Designing an antibody against PrtN

The target is the pyocin activator protein PrtN from Pseudomonas, or possibly one domain of it. The site is mostly helical, with acidic side chains beside hydrophobic ones, and the binder is an antibody Fv. All structures and outcomes here are computed predictions, untested by experiment.

Target sequence: MREDIEIEALASELEDDLVDRYGLMLGSNALSRELGYASHEAFRKAKQRGRIEVPLFDVPNRRGSFALSKEVATWIAKQRLSLAKLPDGMQEEAQ

Starting antibody: VH: EVQLVESGGGLVQPGGSLRLSCAASGFSISDFLIHWVRQAPGKGLEWVASIRPETGKTSYADSVKGRFTISADTSKNTAYLQMNSLRAEDTAVYYCARRRTFSLFEIFILGLDYWGQGTLVTVSS VL: DIQMTQSPSSLSASVGDRVTITCRASQSINVYRFAWYQQKPGKAPKLLIYSASTLLSGVPSRFSGSRSGTDFTLTISSLQPEDFATYYCQQYQNVRVVTFGQGTKVELK

Modelled complex:
């Protein structure tokens, strides 16, 4: 089974869960939580430094940045499957 | 230690009502989906209902829609199944079970990994 | 809605036999939405395999799961006396909606 197919299958399951919780997109509070930041401020600083790898966009008349649930799910699936392939004792923490 | 304990089963007449409880310990139900699954004597497993306590979203099997209501009280870490208009075919052992949704840095199990012991509901004249 | 059809409904086997149970989905489903359970008489079901092929920690390695198209297979490579049980497949139609197969009773000869 190709790695791309594995990522797509996991991402589809994760997207279904994220959509059930948040709808089609995540705002800044949900993004901070689901991307694993310790606080909203930590997320904002990472965004200012260009470290957020998930595509972000602004919505008119709404504060903060948003991301599509599908793109968040895809990113998480890639990280999860990459971490699962590391040898014992050498697993990297997420960025 | 993760544990789910069902209670509230018993004997009830057709048309009657009963409320089941699923008390959780060792985890927060806010991080999971909670399911009720029943098993009639000598029969297979039948999914009944589920709730996402975090959001209050619910789903029901067609066989119980309009008669059963699933709910959760996160402050008590407990889910409930209100069963109204009970019928003989609702006679079963009722289990509650959990499923973890995704968490980025935890091992996640995409299945019903913990089940309670079950509580028997008998609907009989 | 997705239906799950298990076969066989029951089987008899000897210790050491290879046992295969099949669950057919009425539509294509995501492997991450599929699981196998074992239930012994008088007990709650236990999760054996999730995501179609991943063994839950503590499950003996003689159990395995696989998928080919819409057919999901549970295999016990060398049946043991403690494997006498009923086995259920299960899938999620969505995160909140679940369907079980009707079960396969494995009887020890």

Numbering runs sequentially along each chain. Each variant is built on, and compared with, the best design so far, called the incumbent.

What happens with heavy-chain T55Q and light-chain V95K/R96N?

Result: The variant ranks far lower, with no reliable pose. In the incumbent, light-chain V95 lies against target D16, D17 and D20, and light-chain R96 forms a salt bridge with D20. Asparagine cannot supply that charge, which may be part of the cost.

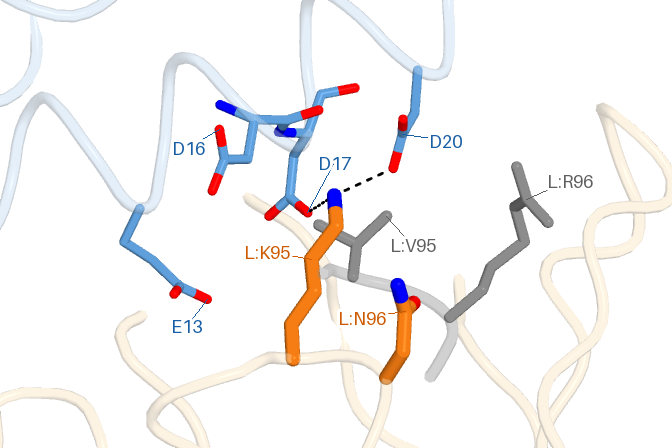
Light-chain V95K/R96N near target E13, D16, D17 and D20, with old side chains gray, new ones orange and target residues blue. In every panel, a dashed line is a polar contact in that particular model; some don't hold up in repeat predictions, and the text doesn't count them.

How does heavy-chain T101F/F105E fare alongside light-chain N30S?

Result: The predicted effect is negative. Heavy-chain position 101 moves from target D17 to R21, and glutamate at 105 gives up the phenylalanine's packing on target G36 and A94. The shorter light-chain serine touches target E13 but loses the hydrogen bond to the A9 backbone. Either loss could matter.

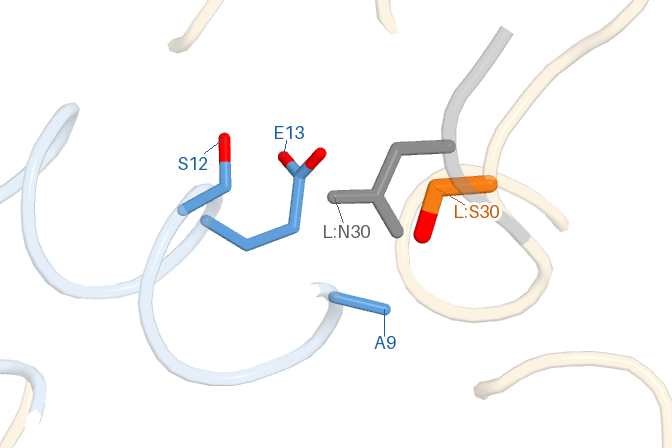
Light-chain N30S beside target A9, S12 and E13.

What about heavy-chain R52K/T55A with light-chain R33Q?

Result: This is a large predicted loss, and the pose is uncertain. Heavy-chain R52 in CDR-H2 pairs with target D17 and D20, and light-chain R33 in CDR-L1 with target E13 and D16. Lysine lacks arginine's broad hydrogen-bonding group and glutamine lacks its charge, so both may suit these acids less well.

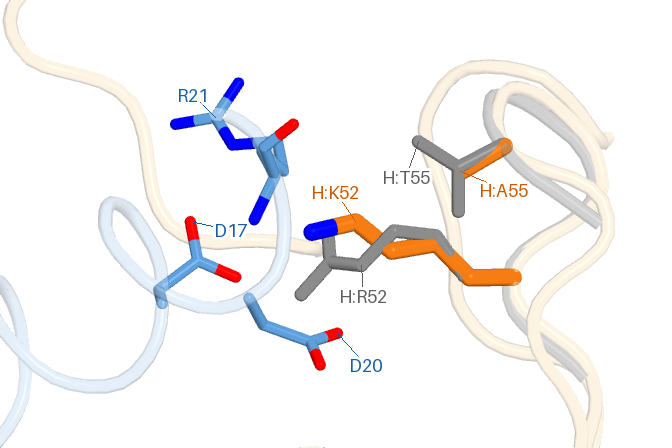
Heavy-chain R52K/T55A, laid onto the incumbent's pose, near target D17, D20 and R21.

Does it matter if we make heavy-chain S103T and light-chain N94S/V98L?

Result: The variant ranks higher and becomes the incumbent. Light-chain N94 only grazes target D16, and none of the new side chains holds a steady contact, so the contacts do not explain the gain.

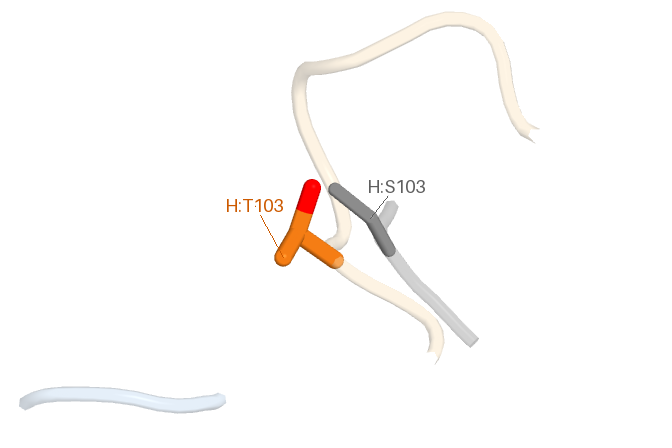
Heavy-chain S103T, with no target residue close enough to draw.

What follows from heavy-chain F108Y and light-chain Y32F/V95A?

Result: By the model, this variant is less likely to bind. Heavy-chain position 108 loses its packing on target L10 and R80, and the small light-chain alanine hardly reaches target D17 and D20. Light-chain F32 still covers target A9, L10 and E13, so the thinner packing elsewhere is a plausible cause.

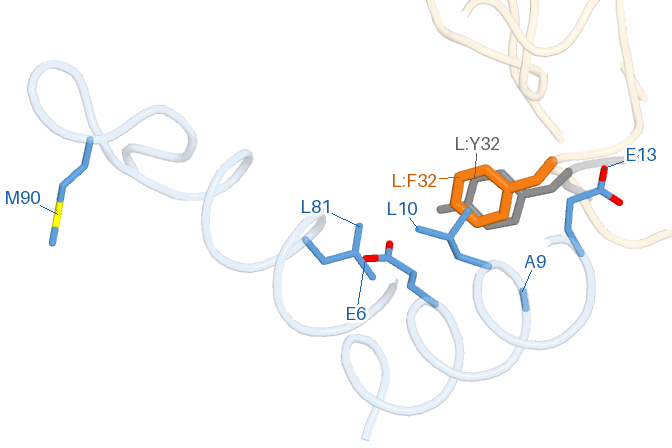
Light-chain Y32F among target E6, A9, L10 and E13.

How does the model judge heavy-chain S28T/F102L/E106Y?

Result: The set is predicted to be beneficial and is carried forward. At position 102 in CDR-H3, phenylalanine rests on target L14, I76 and R80; leucine lies along E13, L14 and D17, and its backbone hydrogen-bonds to D17. As the pose shifts, heavy-chain R99 pairs with target D17 and heavy-chain L104 reaches target I76. Leucine may let the loop settle better, though the other replacements, which make no steady contact, could contribute.

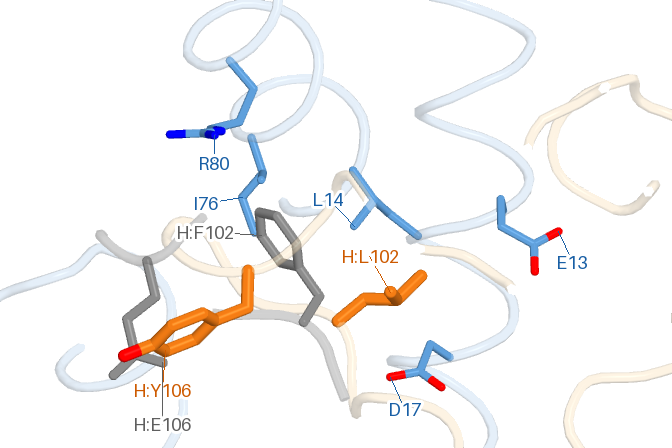
Heavy-chain F102L/E106Y with target E13, L14, D17, I76 and R80.

What would you expect of heavy-chain R99D/T103A and light-chain T54S?

Result: The predicted effect is strongly negative. Heavy-chain position 99 loses its salt bridge to target D17, and the pose moves. Putting an acid near this acidic helix is the likeliest cause, since the replaced threonines make little or no contact.

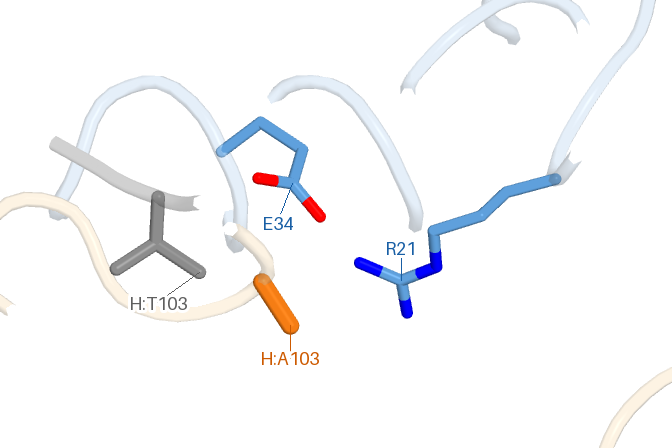
Heavy-chain T103A near target R21 and E34.

And heavy-chain R99E/F105R with light-chain Y32F?

Result: This variant ranks far lower. Glutamate at heavy-chain 99 also forfeits the salt bridge to target D17, again suggesting that an acid is unsuitable there. The pose shifts, heavy-chain position 105 leaves target G36, and light-chain position 32 leaves target E13.

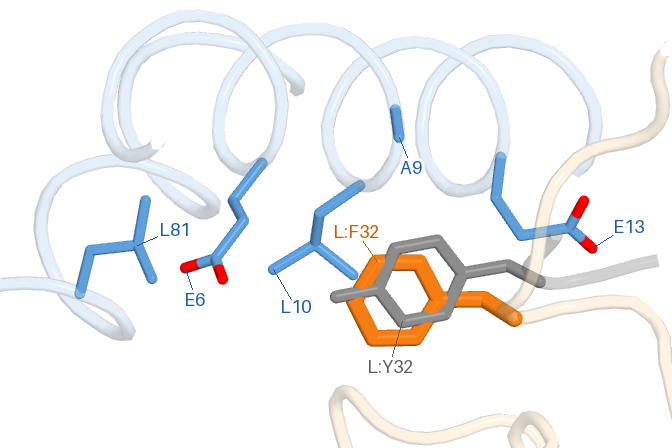
Light-chain Y32F beside target E6, A9, L10, E13 and L81.

Where does heavy-chain L102V/L104D take us?

Result: The pair is predicted to be deleterious. Valine keeps contact with target L14 and D17, but aspartate loses the packing of heavy-chain L104 on target W75, I76 and R80, along with its backbone hydrogen bond to R80. A charged group probably suits this largely hydrophobic patch poorly. The pose also shifts, separating heavy-chain R99 from target D17.

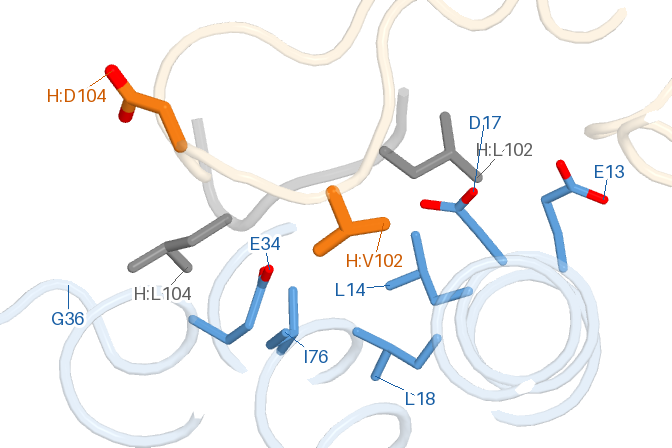
Heavy-chain L102V/L104D with target L14, D17, L18 and I76.

What comes of heavy-chain R52K/L110D and light-chain N30Q?

Result: The predicted loss is large, and no dependable pose emerges. Both variants with lysine at heavy-chain 52 end this way, though neither tests it alone. Here aspartate also replaces a leucine close to target E13, risking repulsion, and the longer light-chain glutamine may miss the target's A9 backbone.

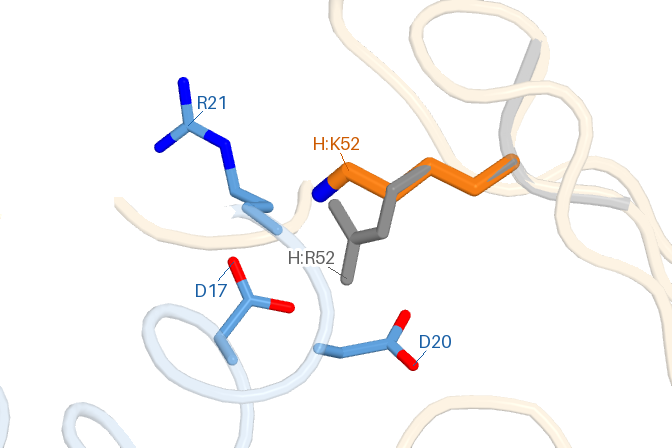
Heavy-chain R52K, laid onto the incumbent's pose, near target D17, D20 and R21.

How about heavy-chain T55D/L102V/F108D?

Result: The model finds this variant much less likely to bind. Heavy-chain D108 trades packing on target R80 for a salt bridge with it. However, heavy-chain V102 retains only target L14, and heavy-chain R52 and R99 both lose their pairing with target D17. The new charge pair apparently cannot make up for that.

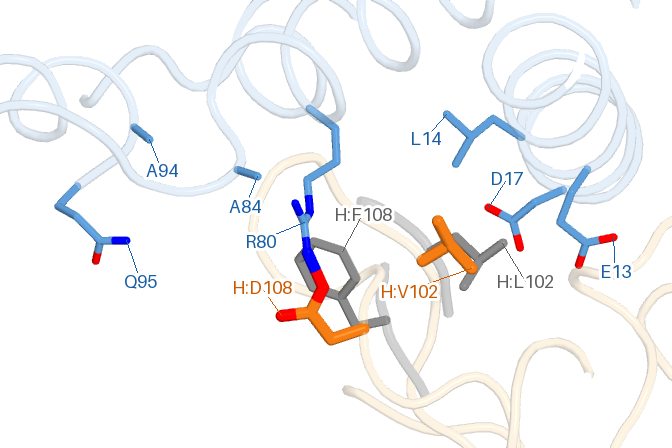
Heavy-chain L102V/F108D near target E13, L14, D17 and R80.

What do heavy-chain L102F/I107F and light-chain Y32F do together?

Result: They bring a predicted loss. Heavy-chain F102 keeps target L14 and makes backbone hydrogen bonds to D17 and R21, but no longer packs on E13 or D17. Heavy-chain F107 merely brushes target R80, where isoleucine covers L14 and R80. The larger rings may crowd the loop.

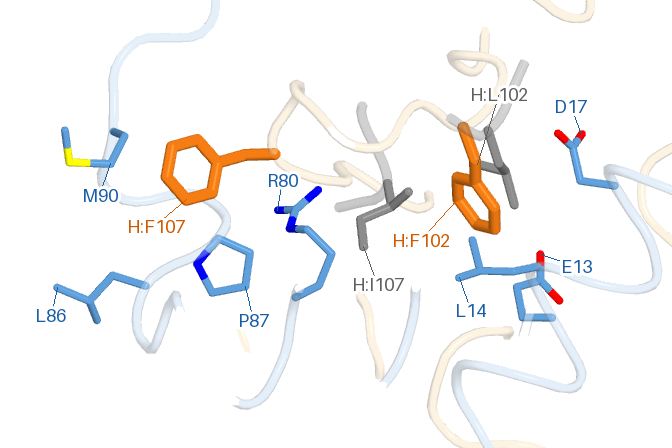
Heavy-chain L102F/I107F near target E13, L14, D17 and R80.

What if we make only heavy-chain L102F and light-chain Y32F?

Result: This variant also ranks lower, so the loss does not require heavy-chain I107F. In both variants, heavy-chain R99 loses target D17 and heavy-chain L104 loses target I76, while light-chain position 32 keeps its packing. That points toward the phenylalanine at heavy-chain 102, without excluding the missing tyrosine hydroxyl.

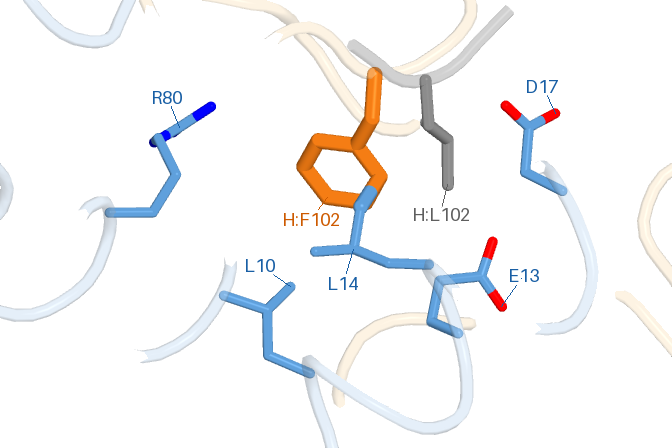
Heavy-chain L102F beside target L10, E13, L14, D17 and R80.

How should we rate heavy-chain K57M/T103H with light-chain V95H?

Result: The combination is predicted to be strongly deleterious. Light-chain H95 gains hydrogen bonds to target E13 but lets go of D20. Methionine cannot repeat the hydrogen bond from heavy-chain K57 to the target's D20 backbone, and heavy-chain R99 loses target D17. These losses seem to outweigh the new bonds.

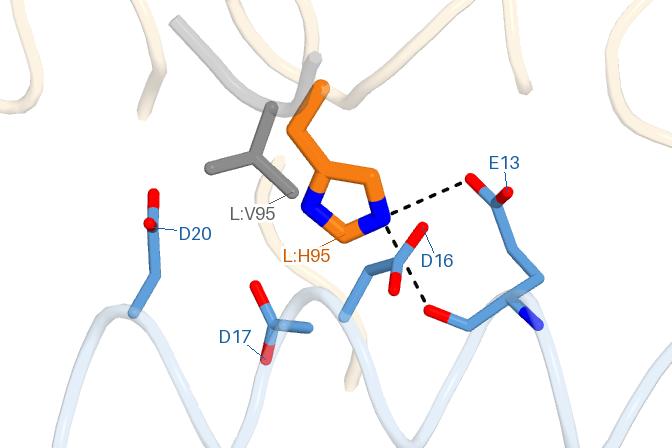
Light-chain V95H with target E13, D16, D17 and D20.

What is the effect of heavy-chain L110I and light-chain R33H/R96H?

Result: The variant ranks far lower. Heavy-chain I110 now packs on target E13, but the light-chain salt bridges to target E13, D16 and D20 give way to hydrogen bonds with E13 and D20. Histidine is shorter than arginine and mostly uncharged at neutral pH, so it is probably a poor substitute here.

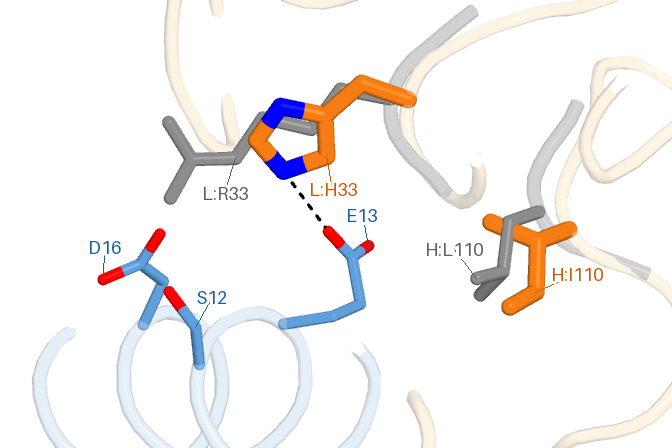
Light-chain R33H and heavy-chain L110I near target S12, E13 and D16.

How does heavy-chain I107P/L110V compare?

Result: It is a predicted gain and becomes the incumbent. Proline keeps target R80 but releases L14, while valine loses a marginal touch on target E13. Heavy-chain F105 gains a backbone hydrogen bond to target R80, and heavy-chain F108 moves from R80 onto target L10 and L81. Proline may stiffen CDR-H3 in a useful shape, though its effect is not separated from valine's.

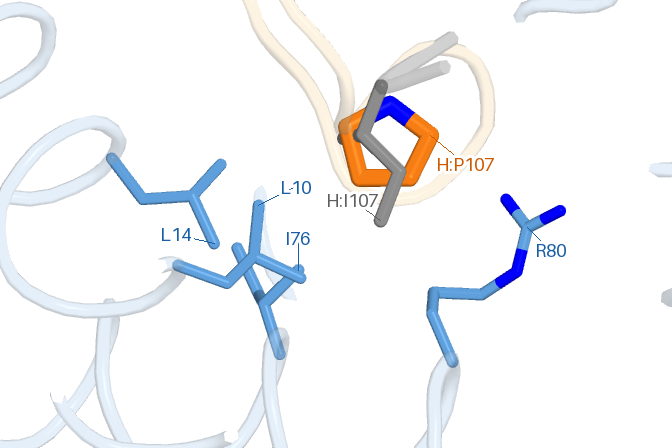
Heavy-chain I107P near target L10, L14, I76 and R80.

This incumbent is the best design overall, ranking far above the start with a confidently predicted interface. It carries heavy-chain S28T/F102L/S103T/E106Y/I107P/L110V and light-chain N94S/V98L.

Final antibody: VH: EVQLVESGGGLVQPGGSLRLSCAASGFTISDFLIHWVRQAPGKGLEWVASIRPETGKTSYADSVKGRFTISADTSKNTAYLQMNSLRAEDTAVYYCARRRTLTLFYPFIVGLDYWGQGTLVTVSS VL: DIQMTQSPSSLSASVGDRVTITCRASQSINVYRFAWYQQKPGKAPKLLIYSASTLLSGVPSRFSGSRSGTDFTLTISSLQPEDFATYYCQQYQSVRVLTFGQGTKVELK

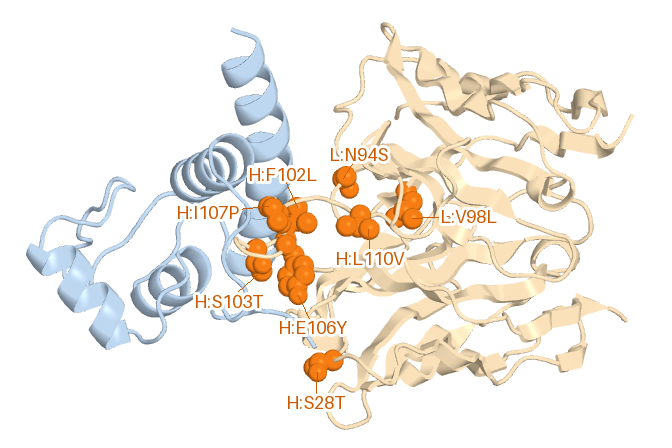
The final complex, with the target pale blue, the binder pale orange and side chains that differ from the start as orange spheres.

What, then, does this target want? Along its acidic helix, the predictions favor arginines: heavy-chain R52 and R99 and light-chain R33 and R96, which between them pair with target E13, D16, D17 and D20. Heavy-chain K57 and light-chain N30 hydrogen-bond to the target backbone, light-chain Y32 packs on target A9 and L10 and bonds to E6, and light-chain V95 sits on target D16 and D20.

In CDR-H3, the predictions favor hydrophobic side chains: heavy-chain L102 on target L14 and D17, heavy-chain L104 on target W75, I76 and R80, heavy-chain F105 on target G36, heavy-chain P107 on target R80, and heavy-chain F108 on target L10 and L81. They disfavor replacing the arginines, especially with acids, putting charges at these packing positions, and exchanging heavy-chain L102 for phenylalanine or valine. Because every variant combines replacements, the advice for any single position remains an inference.